# Mutational analysis of an antibody Fv designed against a Kocuria MoaD/ThiS family protein

The target was a MoaD/ThiS family protein from Kocuria, with the sequence: MTVHYFAAAKAARGVETEELDISDLGNGSPTTLADVLAHLGSAHTEGRASGKTLTEVFARCTFLVDGTSSRREDAVPSTGRLDIMPPFAGG

The starting Fv, numbered sequentially along each chain, was: VH: QVQLQQPGTELVNPGASLKMSCKTSGYTFTDLWIHWVKQTPGQGLEWIGAIDLEDGEISYSQKFKGKATLTTDTSSSTAYMQLSSLTSEDSAVYYCARQENLALAYWGQGTSVTVSS VL: QIVLTQSPSSLAVSVGEKVTLSCKSSQSDPEDSPFRKLLAWYQQKSGRSPKLLLHWASQLESGVPDRFTGSGSGTDFTLTISSVKAEDLAVYYCQQSMEEPMTFGGGTKLEIK

Folding the sequences together gives this model.
């Protein structure tokens, strides 16, 4: 799965895009968006956007999975695109 | 089922302040932002600002800085908007709305504010 | 700030006709940006609060009839009602979330004849 970070999420992560293997994040169950976000937030703890960690930035984001807005409990495909979109490009 | 409850009508004097409530119920995991929107016949729909119900982060439209103050009570899932120094130009319907997917998915029924005079 | 221009300002049509409403944005994001589609459509009936019909330009809200379709990206957006019903009498607003402040179009009043 390809992850795209915008605005404050890009600042806190330090990259614009990355490839992520999500096959094991669900621990035998279908991987959810929540599983992906928890993994990314725990793996990348040092970056900041206006004093916020990546995990704190995620709390205010909308997430697109293959161009469709998705909830944290939704299963995500092992391939495709995740866009991490902060509210109001202000950050 | 997401719902937003607003008081229906407020009649207030010029120069006063008014604090109105937006009590939310129902559940979404990902979007805790409450937006405030002013509606008048002459200016249509105007975005005032938004507040996050969980951490109280705020964004204001520049036009409404100094006029509107947004607060929240996380324990009661209630957002508040205070309007200061009321004039007849503040007479409007004020909506609160809950964001989902960067759109205003759930709306209160609106508070009709009339500033007498 | 982004200005949204809706056209026509009003129209009257017969039940069963196809209607296309326009919303034009004063700004656009880069061609491959997901922000190019951050436009919503609302229906407001007299005396009622707005109701979200579509988000992300074309994504239909749950419970909204499929005669409503949206299209567009960047600057030119449309809302189409494939076969108008009497209950579609309303003002229709577009709204952008591409940048702060959020802004609304001026509305299109749809009347049924």
């Amino acid at each position: 799965m390809t992850v795209h970070y915008f605005a404050a999420a890009k600042a806190a992560r330090g990259v614009e895009t990355e490839e992520l293997d999500i096959s094991d994040l669900g621990n035998g169950s279908p991987t959810t968006l929540a599983d992906v976000l928890a993994h990314l937030g725990s793996a990348h703890t040092e970056g900041r956007a206006s004093g916020k960690t990546l995990t704190e930035v995620f709390a205010r984001c909308t997430f697109l999975v293959d161009g469709t807005s998705s909830r944290r409990e939704d299963a995500v495909p092992s391939t495709g695109r995740l866009d991490i979109m902060p509210p109001f490009a202000g950050g | 089922q997401v719902q937003l409850q607003q008081p229906g009508t407020e009649l207030v004097n010029p120069g006063a302040s008014l604090k109105m409530s937006c009590k939310t119920s129902g559940y979404t995991f990902t979007d805790l932002w409450i937006h405030w929107v002013k509606q008048t016949p002459g200016q249509g729909l105007e975005w005032i600002g938004a507040i996050d119900l969980e951490d109280g982060e705020i964004s204001y439209s520049q036009k409404f800085k100094g006029k509107a103050t947004l607060t929240t009570d996380t324990s009661s899932s209630t957002a508040y908007m205070q309007l200061s120094s009321l004039t007849s130009e503040d007479s409007a319907v004020y909506y609160c709305a809950r964001q989902e997917n960067l759109a205003l998915a759930y709306w209160g029924q609106g508070t009709s504010v009339t500033v007498s005079s | 700030q982004i200005v949204l221009t809706q056209s026509p300002s009003s129209l009257a049509v017969s039940v069963g006709e196809k209607v296309t409403l326009s919303c034009k944005s004063s700004q656009s994001d880069p061609e491959d940006s997901p922000f190019r589609k951050l436009l919503a459509w609302y229906q407001q009936k007299s005396g009622r609060s707005p109701k979200l019909l579509l988000h992300w330009a074309s994504q239909l809200e749950s419970g909204v009839p499929d005669r409503f379709t949206g299209s567009g990206s960047g600057t030119d957006f449309t809302l189409t009602i494939s076969s108008v019903k009497a209950e579609d009498l309303a003002v229709y607003y577009c709204q952008q979330s591409m940048e702060e402040p959020m802004t609304f179009g001026g509305g299109t009043k749809l009347e049924i004849k």

All structures, and all judgements of whether a mutation strengthened, weakened or preserved binding, were computed rather than measured.

## 1. Heavy-chain N101Q + light-chain E100G

Introducing heavy-chain N101Q + light-chain E100G produced no clear shift in predicted binding, and the starting design remained the parent. In CDR-H3, glutamine kept the asparagine's hydrogen bond to target S69 and also reached T62. In CDR-L3, glycine gave up packing against target F88, while light-chain M102 gained a backbone hydrogen bond with target G90. These gains and losses may have cancelled.

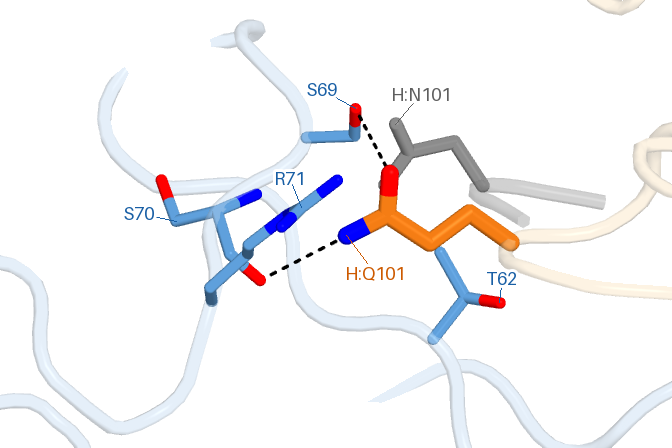
Heavy-chain N101Q beside target T62 and S69, with the old side chain in gray, the new one in orange and target residues in blue. Dashes in these pictures mark polar contacts in a single prediction; a bond that most other predictions lack is treated as absent in the text.

## 2. Heavy-chain H35A + light-chain P34Y

The heavy-chain H35A + light-chain P34Y mutant seemed, as modelled, to bind less strongly than the parent and was discarded. The histidine had rested against target F88, and the proline against target F6, D83 and M85. The mutant could not be placed reliably on the target, so a cavity left by alanine and crowding by tyrosine remained conjectures.

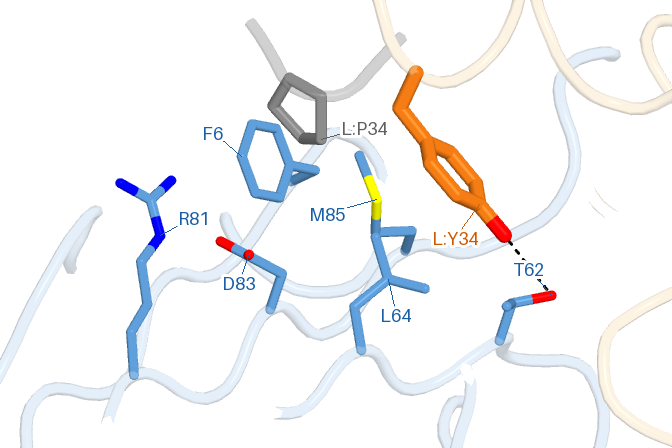
Light-chain P34Y with target F6, D83, M85 and neighbouring residues.

## 3. Heavy-chain W33Y

The heavy-chain W33Y mutant showed essentially unchanged predicted binding and was not retained. Tyrosine lay against target P87 as tryptophan had, suggesting that a smaller aromatic ring sufficed at this CDR-H1 position.

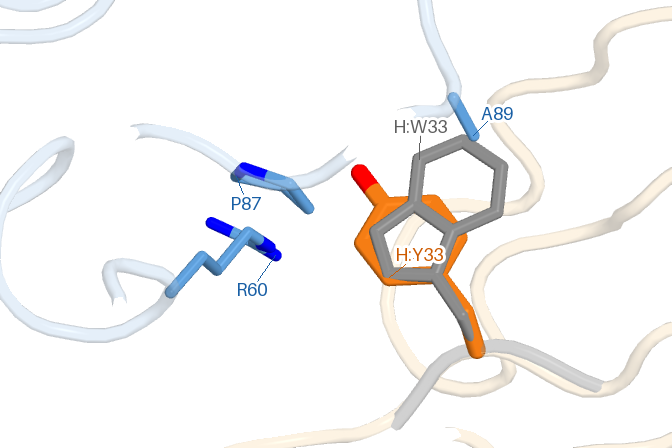
Heavy-chain W33Y near target R60, P87 and A89, with the old binder superimposed on the new pose.

## 4. Heavy-chain E57Q + N101S

The heavy-chain E57Q + N101S mutant was predicted to associate with the target about as readily as the parent, which was kept. Neither residue at position 57 made a persistent contact, and serine at 101 preserved the hydrogen bond to target S69. Asparagine, glutamine and serine had thus each supplied that bond.

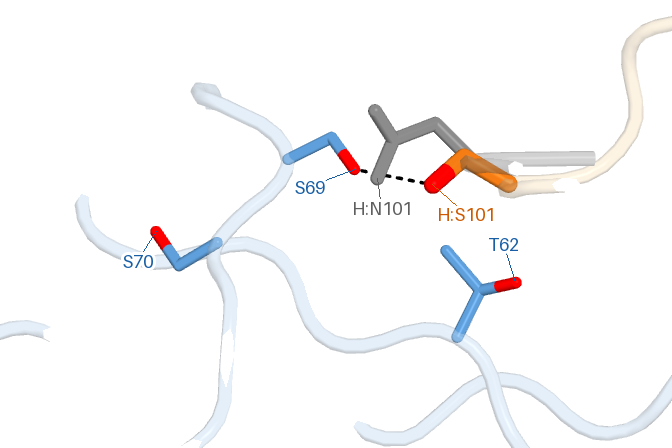
Heavy-chain N101S with target T62, S69 and S70.

## 5. Light-chain F35D

Introducing light-chain F35D brought a decline in predicted binding, and the parent stood. This CDR-L1 phenylalanine had covered the hydrophobic side chains of target F6 and M85. No dependable pose emerged for the mutant, but a short, charged aspartate would plausibly be costly to bury against that surface.

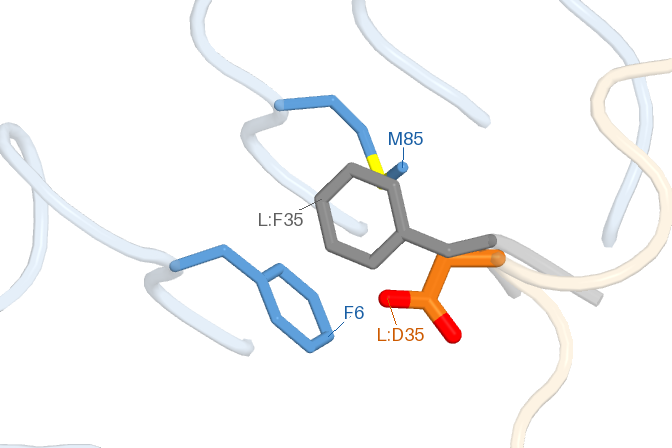
Light-chain F35D near target F6 and M85, with the mutant superimposed on the earlier design's pose.

## 6. Light-chain M98R + E100R

The light-chain M98R + E100R mutant appeared in the predictions to bind more strongly than the parent, and replaced it. In CDR-L3, the methionine had made no lasting contact, whereas R98 grazed target A89, G90 and G91. Light-chain R100 lay against target F88 as the glutamate had, and light-chain F35 gained contact with target A89. Added positive charge may have suited the target's C-terminal tail, although neither arginine was tested alone.

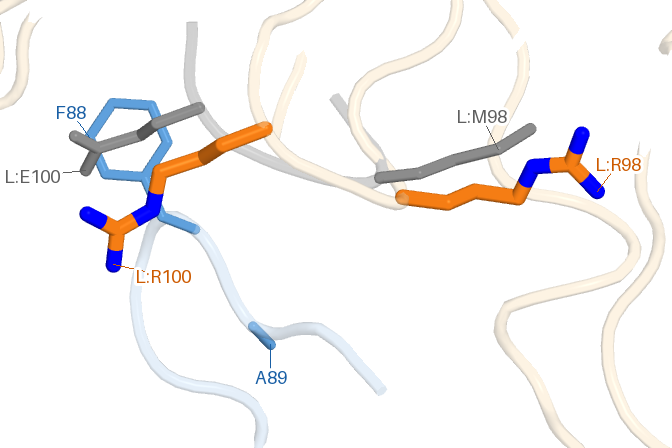
Light-chain M98R + E100R with target F88 and A89.

## 7. Heavy-chain Q99E

The heavy-chain Q99E mutant showed improved predicted binding and became the parent. This CDR-H3 glutamine had only brushed target P87 and F88, and glutamate brushed P87 alone, so local contacts did not explain the gain. A salt bridge appeared elsewhere, between heavy-chain E54 and target K52, suggesting an indirect effect.

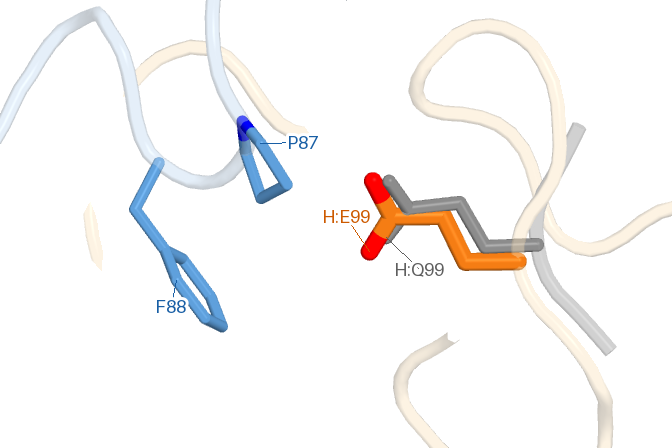
Heavy-chain Q99E with target P87 and F88.

## 8. Heavy-chain W33I + light-chain P34V

With heavy-chain W33I + light-chain P34V, the Fv was predicted to associate less readily than the parent, and both mutations were dropped. The tryptophan had spanned target P87 and F88, whereas isoleucine met R60 and P87. Valine kept the proline's contacts with target F6 and M85 but lost D83. Either change in packing could have been responsible.

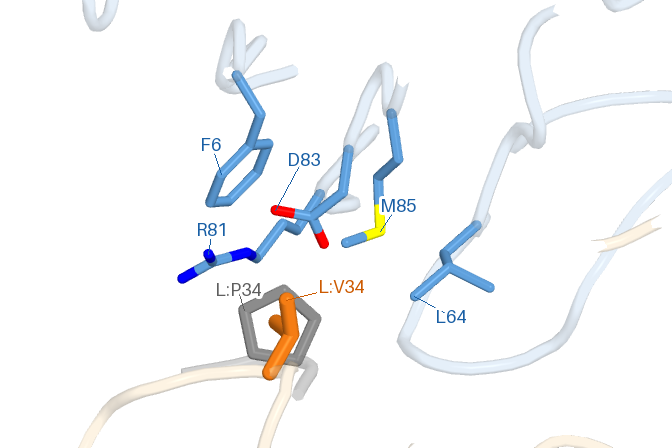
Light-chain P34V with target F6, L64, R81, D83 and M85.

## 9. Heavy-chain H35Y

Introducing heavy-chain H35Y left predicted binding about the same, and the parent was kept. Tyrosine preserved the histidine's packing against target F88, extended it to A89 and hydrogen-bonded to the A89 backbone. These additional contacts brought no evident advantage.

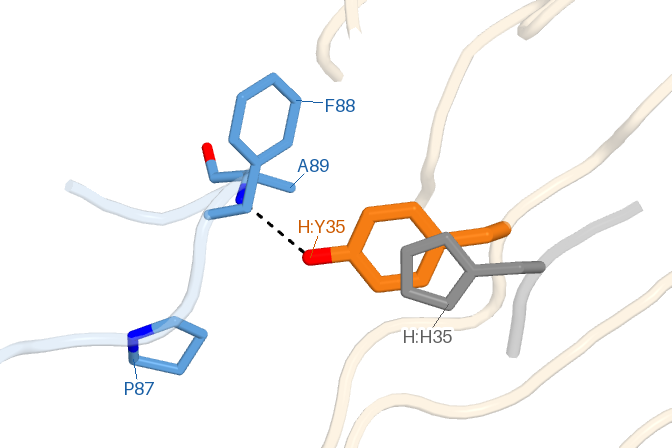
Heavy-chain H35Y with target P87, F88 and A89.

## 10. Heavy-chain D52E + light-chain D32E

The heavy-chain D52E + light-chain D32E mutant seemed, as modelled, to bind far less strongly than the parent and was rejected. Heavy-chain position 52 kept its salt bridge to target R60, but light-chain position 32 exchanged a backbone hydrogen bond to target R81 for a glancing contact. Both mutations preserved charge while adding a methylene group, so side-chain length probably mattered at one or both sites.

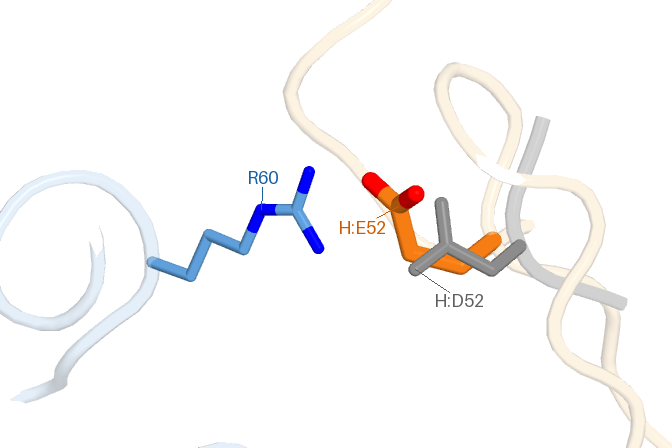
Heavy-chain D52E with target R60.

## 11. Heavy-chain L32G + H35Y

The heavy-chain L32G + H35Y mutant showed stronger computed binding and was carried forward as the parent. The leucine had made no stable contact, and glycine only skimmed target R60, while tyrosine took over the histidine's contact with target F88. Light-chain R100 gained a backbone hydrogen bond with target G91, and heavy-chain L102 lost its packing against target P87.

Because H35Y alone had been neutral in the same parent, the gain appeared to require L32G, by itself or together with the tyrosine. Glycine may have allowed CDR-H1 to settle into a more favourable conformation.

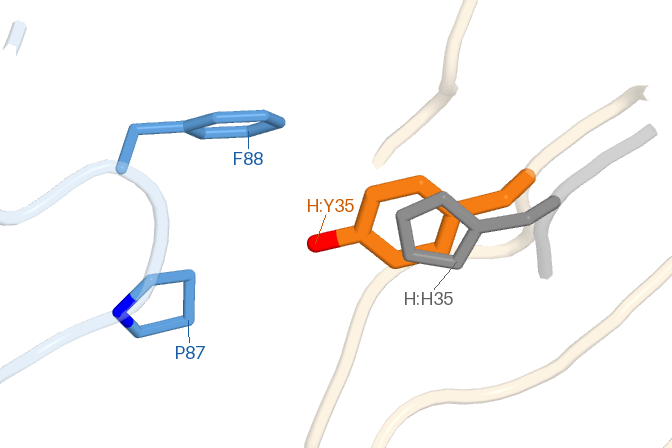
Heavy-chain H35Y with target P87 and F88.

## 12. Heavy-chain T30I + light-chain F35E

The heavy-chain T30I + light-chain F35E mutant was predicted to associate far less readily than the parent and was discarded. Isoleucine lost the threonine's backbone hydrogen bond to target R60. The phenylalanine had contacted target F6, M85, A89 and G90, of which glutamate retained only F6. As with F35D, a carboxylate seemed ill suited to this nonpolar patch, although T30I may have shared the blame.

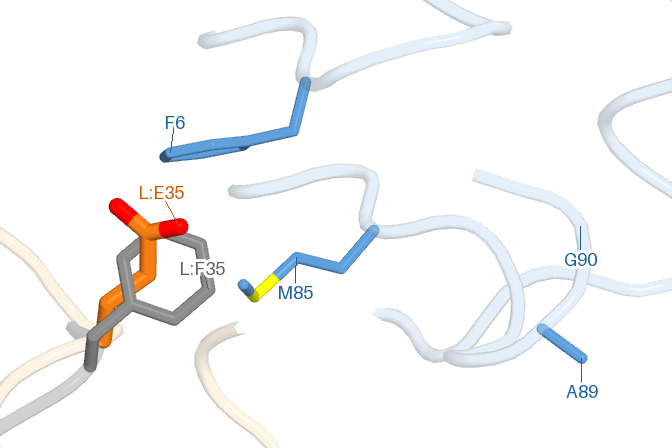
Light-chain F35E with target F6, M85, A89 and G90.

## 13. Heavy-chain I58T

Introducing heavy-chain I58T gave no appreciable shift in predicted binding, and the parent was unchanged. Neither side chain at this CDR-H2 position engaged the target consistently, which probably accounted for the tolerance.

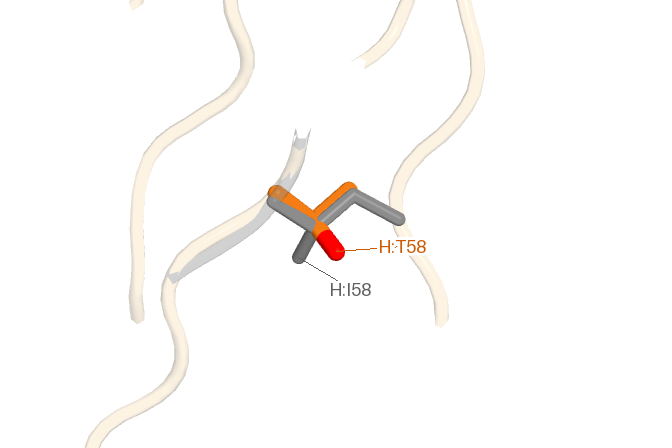
Heavy-chain I58T, with no target residue near enough to be drawn.

## 14. Heavy-chain G32Q + light-chain Q59Y

The heavy-chain G32Q + light-chain Q59Y mutant appeared by computation to bind less strongly than the parent and was not kept. Light-chain Q59 had lain against target T68 and S69, hydrogen-bonding to the serine's backbone and side chain. The bulkier tyrosine lost these bonds and merely grazed target G67 and T68. Heavy-chain Q32 touched target R60 and P87 lightly, and the salt bridge from heavy-chain E54 to target K52 disappeared. The lost polar contacts offered a plausible cause, but the two mutations were not separated.

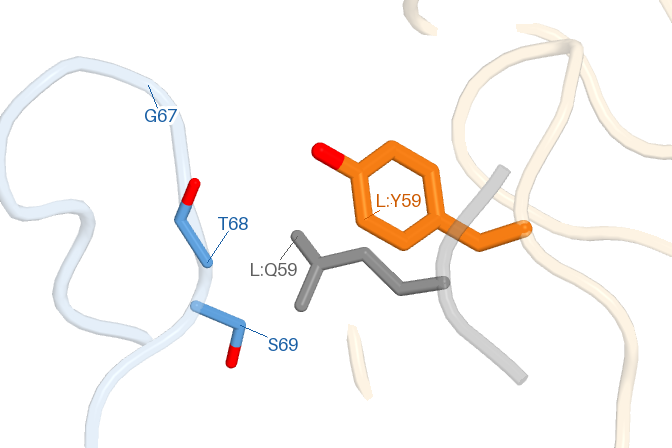
Light-chain Q59Y with target G67, T68 and S69.

## 15. Light-chain F35M

The light-chain F35M mutant showed much the same predicted binding as the parent, which was retained. Methionine kept contact with target M85 but not with F6, A89 or G90, and light-chain R100 lost its hydrogen bonds to target G91. Set beside the acidic replacements, this suggested that hydrophobicity near target M85 mattered more than an aromatic ring.

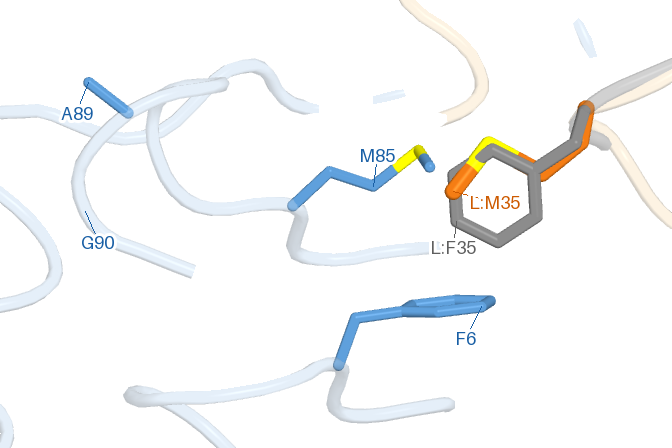
Light-chain F35M with target F6, M85, A89 and G90.

## 16. Light-chain P34L

With light-chain P34L, the Fv was predicted to associate less readily than the parent, and the mutation was dropped. Leucine kept the contacts with target F6 and D83 but exchanged M85 for L64, while neighbouring light-chain F35 lost target A89 and G90. This single mutant implicated position 34 directly, in keeping with the double mutants containing P34Y and P34V. Proline's compact, rigid ring may have both fitted the surface and shaped CDR-L1.

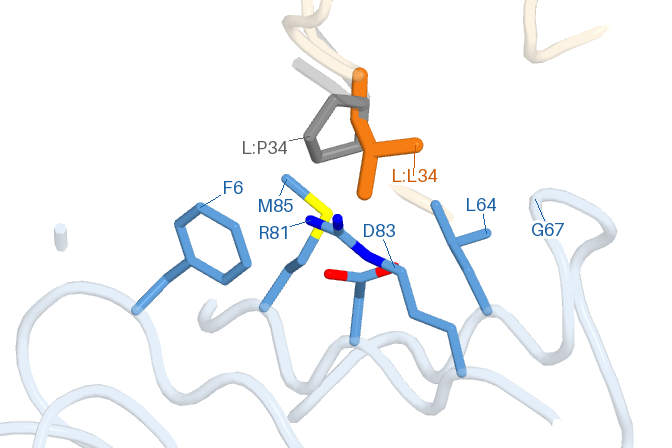
Light-chain P34L with target F6, L64, D83, M85 and neighbouring residues.

## The final design and the preferences of the target

The best design was mutant 11, which carried heavy-chain L32G + H35Y + Q99E and light-chain M98R + E100R. It was predicted to bind far better than the starting Fv, through a confidently modelled interface.

Its sequence was: VH: QVQLQQPGTELVNPGASLKMSCKTSGYTFTDGWIYWVKQTPGQGLEWIGAIDLEDGEISYSQKFKGKATLTTDTSSSTAYMQLSSLTSEDSAVYYCAREENLALAYWGQGTSVTVSS VL: QIVLTQSPSSLAVSVGEKVTLSCKSSQSDPEDSPFRKLLAWYQQKSGRSPKLLLHWASQLESGVPDRFTGSGSGTDFTLTISSVKAEDLAVYYCQQSRERPMTFGGGTKLEIK

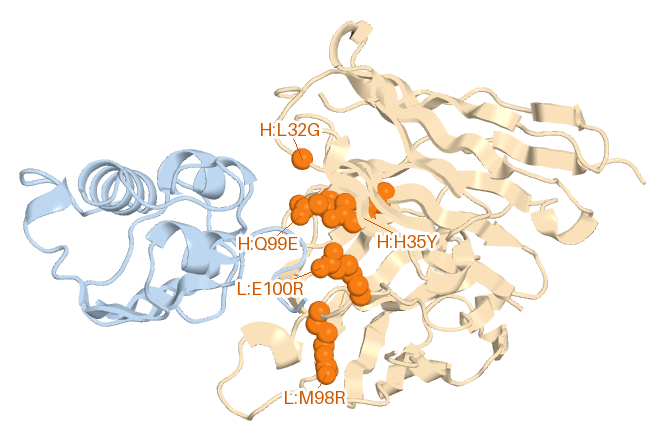
The final complex, with the target in pale blue, the binder in pale orange and side chains that differ from the start as orange spheres.

The predictions favoured nonpolar coverage of two target regions. The surface formed by target F6, L64 and M85 was met by light-chain P34, F35 and W56, with proline preferred at 34 and either phenylalanine or methionine accepted at 35. Target P87 and F88 were enclosed by heavy-chain W33, Y35 and W47 and light-chain R100 and M102. Tryptophan or tyrosine served at heavy-chain 33, and histidine or tyrosine at heavy-chain 35.

Around these regions, the favoured design set acidic heavy-chain D52, E54 and D55 against target K52 and R60. Heavy-chain T30 hydrogen-bonded to target R60, and light-chain H55 and Q59 to target S69. The predictions also favoured the arginine pair at light-chain 98 and 100, glutamate at heavy-chain 99 and, alongside heavy-chain Y35, glycine at heavy-chain 32, although most of these made little direct contact.

The changes most clearly disfavoured were an acid at light-chain 35 and replacement of light-chain P34. On the less direct evidence of double mutants, the predictions also argued against removing the rings at heavy-chain 33 and 35, lengthening the aspartates at heavy-chain 52 and light-chain 32, and sacrificing the hydrogen bonds of heavy-chain T30 or light-chain Q59.